# Antibody Fv variants against large ribosomal subunit protein bL21

Target, large ribosomal subunit protein bL21: MYAVFQSGGKQHRVAEGQIVRLEKLNVETGATIDFNEVLMVAAGDTFKVGAPFVEGGKVVAEVVAHGRGEKVTIVKFRRRKHHRKQAGHRQWFTEVKITGISA

Starting Fv (each chain numbered sequentially, with H: and L: marking heavy- and light-chain residues and target residues unprefixed): VH: QVQLVQSGAEVKKPGASVKVSCKASGYTFTYYDLNWMRQAPGQGLEWMGWILPKVGLTKYADKFQGRVTFTLDTSISTAYMELSRLRSDDTAVYYCARDSAEQVFALGYWGQGTLVTVSS VL: DVVMTQSPLSLPVTLGQPASISCRSSQSRLAKYAKLFLHWYLQKPGQSPQLLIYKASIRASGVPDRFSGSGSGTDFTLKISRVEAEDVGVYYCMQIYDETITFGQGTKLEIK

The two are predicted to dock like this:
């Protein structure tokens, strides 16, 4: 069984037991979160697709950690000289363990 | 009788792009993910990313982000992988593979591979 | 990022003898559930890869019972109880973390 759910404006394809990084959530480590913005659930040959969300669809997760991702390096060149400028950008994330999928 | 049939071998020059096709049959095309891998001569497997045909959701490996694009034509059950700004080290056999019905990311069905050669 | 390390990279084996291939993940955070997302593939000479073992220990359809997988946490093992000529090829472990896939370097099994 897997589901596609939305969190932080992004879609995630997940199965039970999976650890995934989400956009930062203000929820303490060890807490349980329900995600109800479920775009689809697949179980064997049975597929439920939402319009936009599956009615009764739910992904349950446990918060494992919060952190910052790796820097995104941006390389810029100036027209009149070989100047390489690197800028780091880090995004905060919440890492969760998927503990249940239902619909 | 799930089948993934890929397009034929290609020879490209550095700086060009290549578009490899993967035509699926024997199942409902929109229900399963397709993964793309490559294998340079004498080297190991390298994952490039996946696409979920139902919603067009994609994930690209960081190494290929910005150079690779996955697309679909669902009317003919076909997925495409396009790699741009080719270099000689992009010479490889490119594979598409489908997830198994029982386990996400367990790649149960593989295309025959497409050799892409990048040379002057 | 996850690094999957296989050992050995080259494995010459006498026909009928056992073989063992090790796979280690650099990602310890997966340890409790790691086996659910650890899979093994065999690529025979001139062929596409084929799924051999999934969830660390479950044989894919049509895979002989001389193949077995075990392990948990960061350390996993593929065993062949009696190597046959048709077992020649490159073996890959693979793990999923954070929606991405990582393959090991491969272990080339040959008959000596």

All structures and binding effects described here were predicted by computation, and none was measured in a laboratory.

## Around target Arg13 and Gly17

Mutant 1 carried H:L52V in CDR-H2, where the leucine only grazed Tyr2, Val4, Arg13 and Met40. Our model estimated that the substitution greatly boosted binding, and it was carried forward. The valine packed against Arg13 and Met40. Tyr2 exchanged a hydrogen bond with the H:Tyr31 backbone for one with H:Asp33 and gained contact with H:Phe105, although H:Asp99 lost its salt bridge to Arg13. The shorter side chain probably let the surrounding loops settle more favorably.

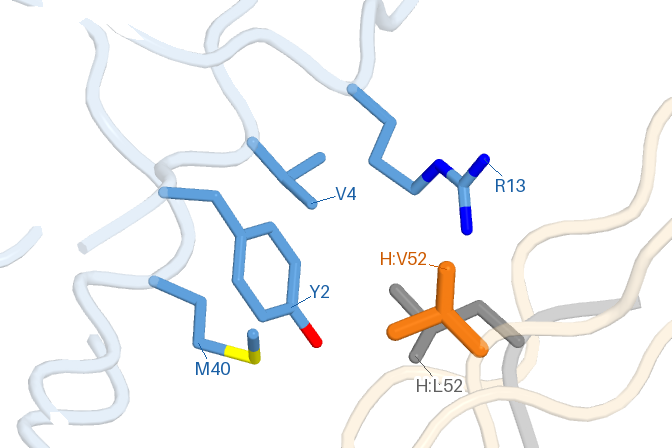
H:L52V with Tyr2, Val4, Arg13 and Met40, showing the old side chain in gray, the new one in orange and target residues in blue. Dashes in these pictures mark polar contacts in a single prediction; some don't hold up in repeat predictions, and the text doesn't count them.

Mutant 2 combined H:Y31I + H:D33N + H:D99N + L:Y97N. H:Tyr31 had rested on Asp45 and Phe47, H:Asp33 had bonded to Tyr2 and Arg13, H:Asp99 had brushed Arg13, and L:Tyr97 had contacted Ile19 and Glu95. Predicted binding deteriorated sharply versus the best design so far. No reliable complex was obtained. Neutralizing the aspartates beside Arg13 was a plausible cause, but no substitution was isolated.

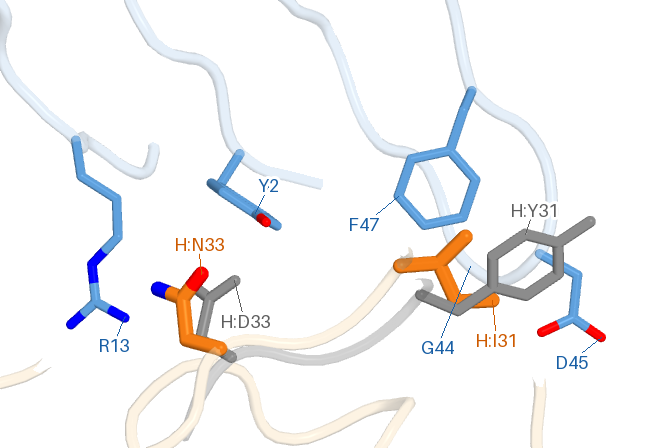
H:Y31I + H:D33N superimposed on the earlier pose, with target Tyr2, Arg13, Asp45 and Phe47.

Mutant 3 introduced L:L36V in CDR-L1, at a leucine that scarcely reached Gly17. For this binder, the substitution was predicted to be roughly binding-neutral, and it was not retained. The valine made similarly faint contact with Glu16, suggesting that neither side chain contributed much at this edge.

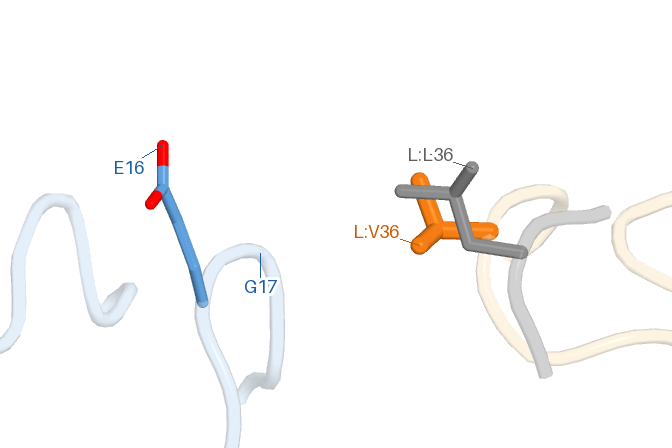
L:L36V beside target Glu16 and Gly17.

Mutant 4 carried H:W50D, replacing a CDR-H2 tryptophan that lay against Arg13. Our model estimated that this severely diminished binding. The Fv could not be placed with confidence. Although aspartate can pair with arginine, its charge apparently could not replace a broad aromatic face here.

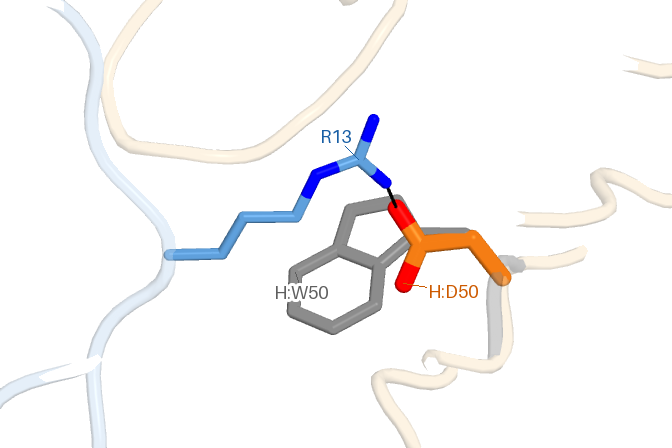
H:W50D beside target Arg13.

## CDR-L1 opposite target Glu95 and Lys97

In mutant 5, L:R29M replaced an arginine that formed a salt bridge with Glu95. Computed binding deteriorated relative to the best design so far. The methionine only brushed Ile19, and neighboring L:Leu30 lost its packing on that residue. The charge pair may have helped hold the loop against the target.

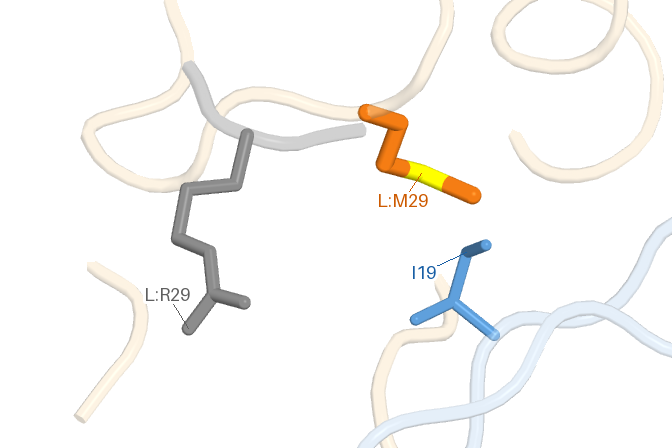
L:R29M near target Ile19, with the earlier binder superimposed on the new pose.

Mutant 6 carried L:Y33L, at a tyrosine that lay along Lys97 and hydrogen-bonded to it. For this binder, the substitution was predicted to hinder binding. The leucine touched Gly17 and Lys97 but offered no hydrogen bond. The reach and polar tip of tyrosine probably suited the lysine better.

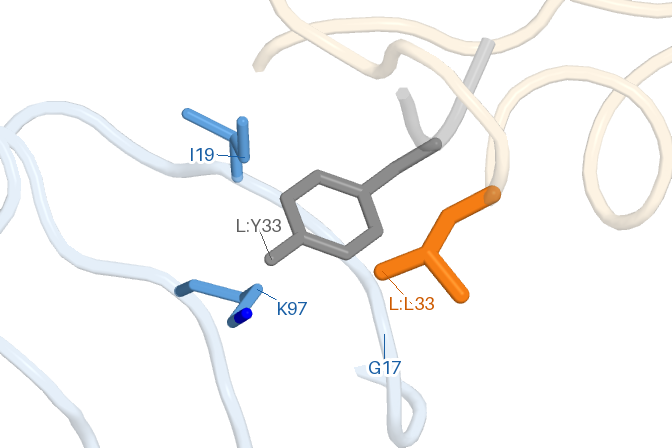
L:Y33L with target Gly17, Ile19 and Lys97.

## The target face spanning Tyr2, Met40 and Phe47

Mutant 7 introduced H:Y31N in CDR-H1, where the tyrosine packed against Asp45 and Phe47. Our model estimated that it boosted binding, and it joined H:L52V in the best design so far. The asparagine kept only the Phe47 contact. Elsewhere, H:Val55 reached Val4 and L:Phe37 reached Ala15, while H:Lys54 left Val49. A smaller residue may have eased the seating of the Fv, though the local contacts did not explain the gain.

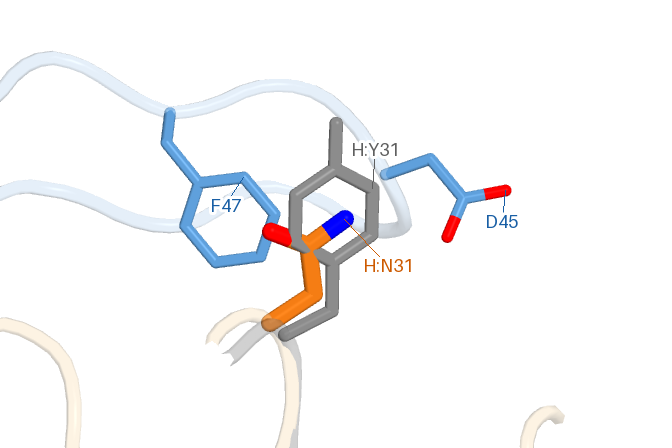
H:Y31N beside target Asp45 and Phe47.

Mutant 8 combined H:V55L + H:V104P + L:L30W + L:I101S. H:Val55 had packed against Val4 and Met40, H:Val104 in CDR-H3 had skimmed Met1, Tyr2 and Ala15, and L:Leu30 had rested on Ile19. L:Ile101 in CDR-L3 had made no persistent contact. Predicted binding improved over the best design so far, and all four substitutions were kept. H:Leu55 and L:Trp30 met the same partners with larger side chains, H:Pro104 packed against Met1 and Tyr2, and L:Ser101 stayed out of steady contact. The salt bridge from H:Asp99 to Arg13 also returned. Fuller nonpolar packing was a likely contributor, but no single substitution could be credited.

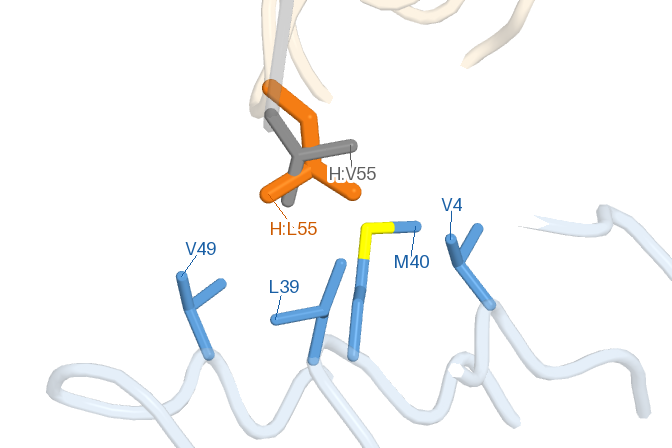
H:V55L with target Val4, Leu39, Met40 and Val49.

Mutant 9 carried H:N31S + H:D33N + H:D99R + L:W30V. Both aspartates had formed salt bridges with Arg13, H:Asp33 also bonding to Tyr2, while H:Asn31 had touched Phe47 and L:Trp30 had touched Ile19. For this binder, the combination was predicted to hinder binding severely. No dependable pose emerged. Removing the acids and placing a positive charge beside Arg13 may have turned attraction into repulsion, although the other substitutions could have contributed.

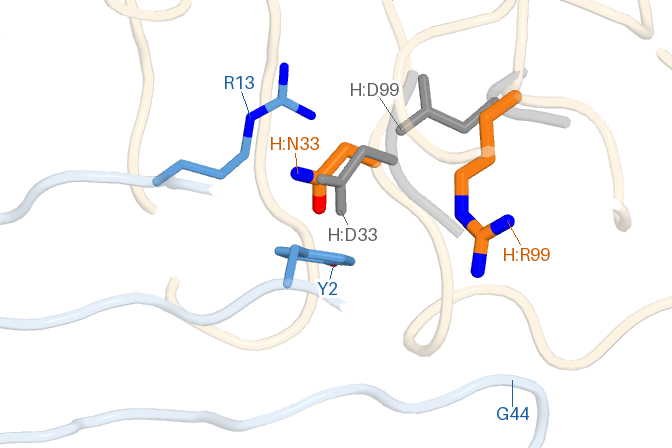
H:D33N + H:D99R superimposed on the earlier pose, with target Tyr2, Arg13 and Gly44.

Mutant 10 combined H:K54E + H:F105R + L:I96R + L:D98L. H:Lys54 had lain across Met40, Phe47 and Val49, and H:Phe105 against Tyr2, Arg13, Val14 and Ala15. In CDR-L3, L:Ile96 had grazed Gln18, and L:Asp98 had hydrogen-bonded to the backbone of Ile19 and Arg21. Our model estimated that the set greatly diminished binding. The binding geometry was left uncertain. Lost aromatic packing and added positive charge near Arg13 were possible causes that could not be separated from the rest.

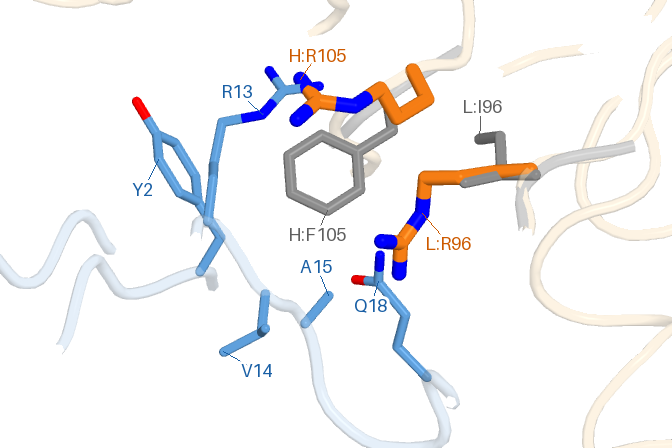
H:F105R + L:I96R superimposed on the earlier pose, with target Tyr2, Arg13, Val14, Ala15 and Gln18.

In mutant 11, H:F105Y added a hydroxyl to the CDR-H3 ring that contacted Tyr2, Arg13, Val14 and Ala15. Modelled binding deteriorated versus the best design so far. The tyrosine hydrogen-bonded to Gln18 and the Arg13 backbone but no longer packed against Tyr2 or Val14, and H:Pro104 lost Met1. Accommodating the hydroxyl probably displaced the ring, at a cost that the new bonds did not repay.

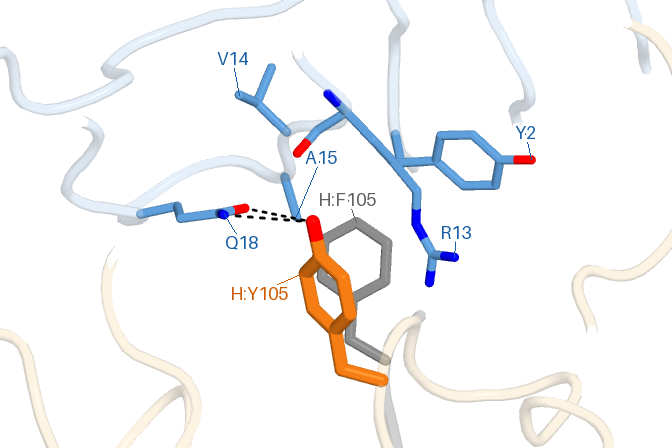
H:F105Y with target Tyr2, Arg13, Val14, Ala15 and Gln18.

Mutant 12 carried H:L55K, at the CDR-H2 leucine resting on Val4 and Met40. For this binder, the substitution was expected to hinder binding. The lysine lay along Leu39 and Met40 and hydrogen-bonded to the Gly50 backbone, but it left Val4, and H:Val52 lost Met40. This nonpolar patch appeared to prefer a branched hydrocarbon to a flexible, charged side chain.

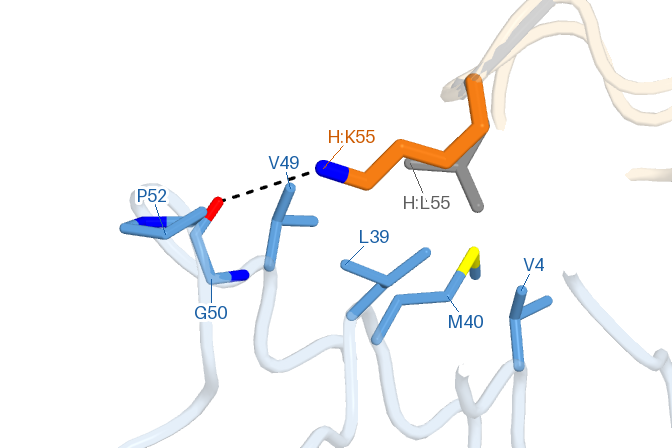
H:L55K with target Val4, Leu39, Met40, Val49 and Gly50.

## Along the target strand from Gln11 to Val14

Mutant 13 combined H:W50T + H:V52Y + H:P104L + L:W30A. H:Trp50 and H:Val52 had packed against Arg13, the valine also touching Met40, while H:Pro104 had covered Met1 and Tyr2 and L:Trp30 had covered Ile19. Our model estimated that these substitutions sharply diminished binding. H:Tyr52 still met Arg13, but H:Thr50 made no lasting contact, and H:Leu104 and L:Ala30 only grazed Ala15 and Ile19, respectively. H:Asp33 also lost its bond to Tyr2. The decline probably reflected thinner packing across both chains.

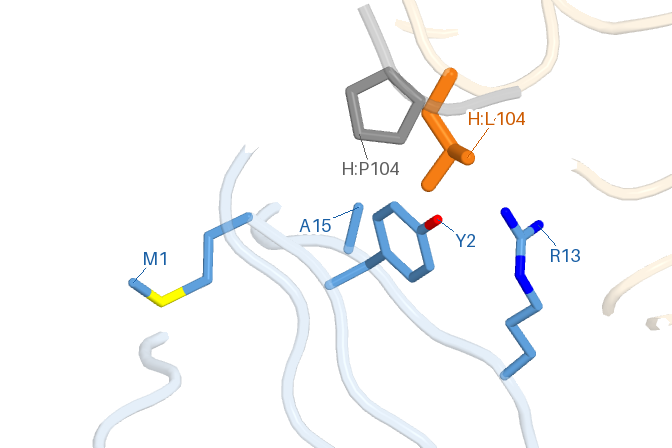
H:P104L with target Met1, Tyr2, Arg13 and Ala15.

Mutant 14 introduced L:E99M in CDR-L3, where the glutamate packed against His12 and hydrogen-bonded to it and to the Arg13 backbone. Predicted binding fell below that of the best design so far. The methionine touched both residues but formed neither bond, suggesting that this position needed a good hydrogen-bond acceptor as well as length.

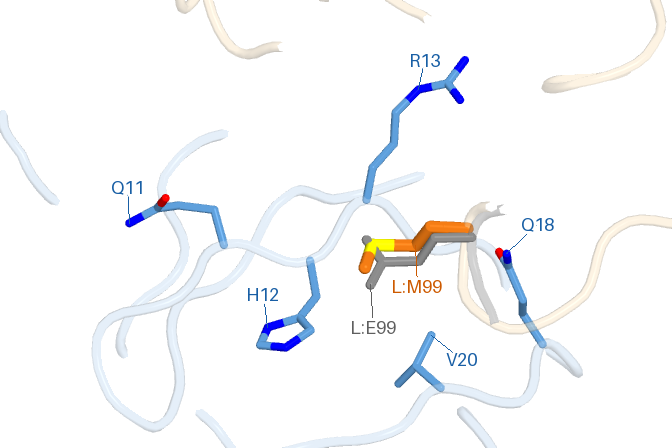
L:E99M with target Gln11, His12, Arg13, Gln18 and Val20.

Mutant 15 carried H:L57Q, at a CDR-H2 leucine lying against Gln11. For this binder, the substitution was predicted to hinder binding. The glutamine kept that contact and added a hydrogen bond to Gln11, but H:Pro104 lost Met1, L:Tyr33 lost Ile19, and L:Tyr97 lost a hydrogen bond to Arg21. The new bond may have gained little because both amides could otherwise bond to water.

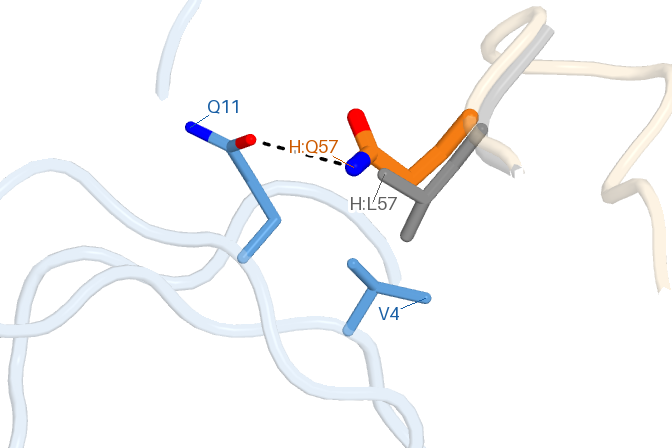
H:L57Q beside target Val4 and Gln11.

In mutant 16, H:W50Y exchanged the tryptophan against Arg13 for tyrosine. Our model estimated that binding was essentially unchanged, and tryptophan was retained. The tyrosine likewise packed against Arg13. Together with H:W50D, this suggested that the position needed an aromatic face, which can interact favorably with the flat, cationic end of arginine.

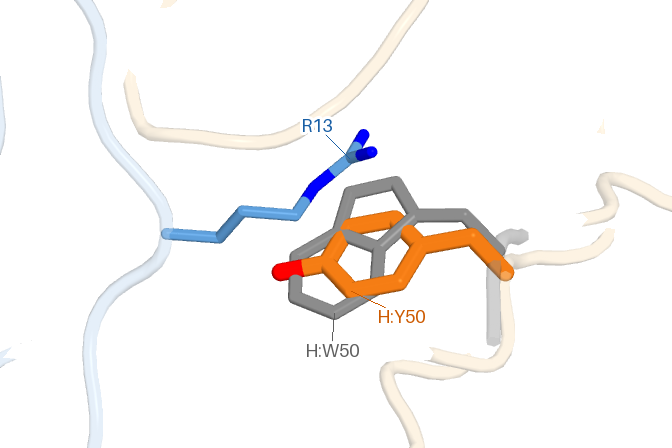
H:W50Y beside target Arg13.

Mutant 17 combined H:N31W + H:V52K + H:D99Q + L:L36Y. H:Asn31 had touched Phe47, H:Val52 had packed against Arg13 and Met40, H:Asp99 had paired with Arg13, and L:Leu36 had skimmed Gly17. Computed binding deteriorated greatly versus the best design so far. No trustworthy arrangement of the complex was found. Losing an acid and gaining a lysine beside Arg13 was a plausible cause, as was crowding by the larger rings.

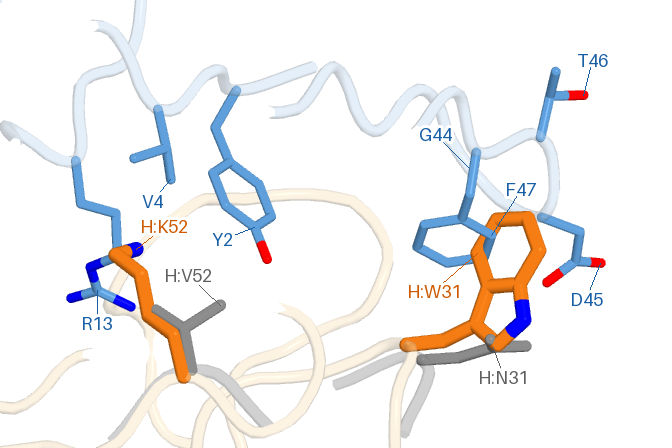
H:N31W + H:V52K superimposed on the earlier pose, with target Tyr2, Val4, Arg13, Asp45 and Phe47.

Mutant 18 carried H:F105Q, at the ring seated among Tyr2, Arg13, Val14 and Ala15. For this binder, the substitution was predicted to hinder binding. The glutamine packed only against Arg13, and adjacent H:Pro104 lost Met1. As with tyrosine, a more polar side chain seemed unable to reproduce the fit of phenylalanine.

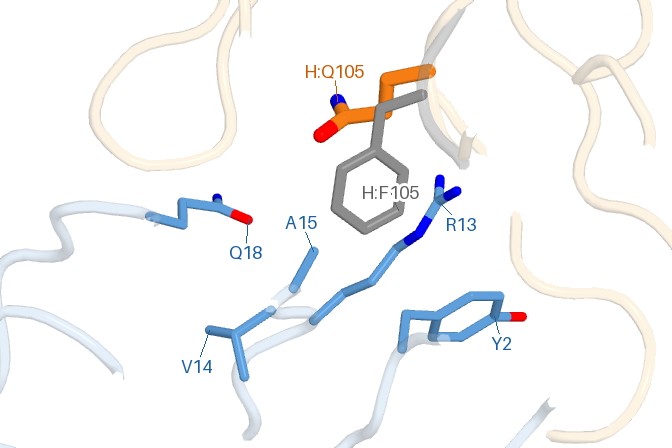
H:F105Q with target Tyr2, Arg13, Val14, Ala15 and Gln18.

## The whole interface

The best design overall was mutant 8, which differed from the start by H:Y31N + H:L52V + H:V55L + H:V104P + L:L30W + L:I101S. It was predicted to bind far better than the starting Fv, and its interface was modelled with confidence.

Final sequence: VH: QVQLVQSGAEVKKPGASVKVSCKASGYTFTNYDLNWMRQAPGQGLEWMGWIVPKLGLTKYADKFQGRVTFTLDTSISTAYMELSRLRSDDTAVYYCARDSAEQPFALGYWGQGTLVTVSS VL: DVVMTQSPLSLPVTLGQPASISCRSSQSRWAKYAKLFLHWYLQKPGQSPQLLIYKASIRASGVPDRFSGSGSGTDFTLKISRVEAEDVGVYYCMQIYDETSTFGQGTKLEIK

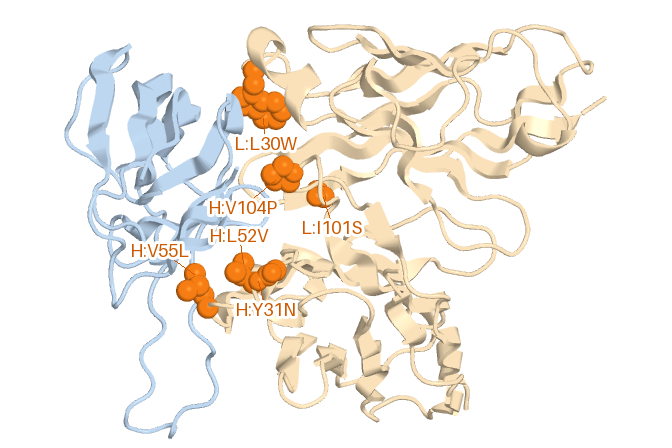
The final complex, with the target in pale blue, the binder in pale orange and side chains that differ from the start as orange spheres.

The predictions favored a binder that surrounded target Arg13 with acidic and aromatic side chains: aspartates at H:33 and H:99, tryptophan or tyrosine at H:50, and phenylalanine at H:105, alongside a compact valine at H:52. Around this center, they favored leucine over lysine at H:55 against Val4 and Met40, leucine over glutamine at H:57, and asparagine over tyrosine at H:31. H:Pro104 on the target's N terminus and L:Trp30 on Ile19 were supported only as members of a group. In the light chain, the preferred residues offered matched polar partners: L:Arg29 for Glu95, L:Tyr33 for Lys97, and L:Glu99 for His12 and the Arg13 backbone.

The predictions argued against replacing those light-chain residues with nonpolar ones, removing the ring at H:50, or trading nonpolar packing for an extra hydrogen bond at H:55, H:57 or H:105. They also disfavored removing acids or adding positive charge near Arg13, although that evidence came only from combined substitutions.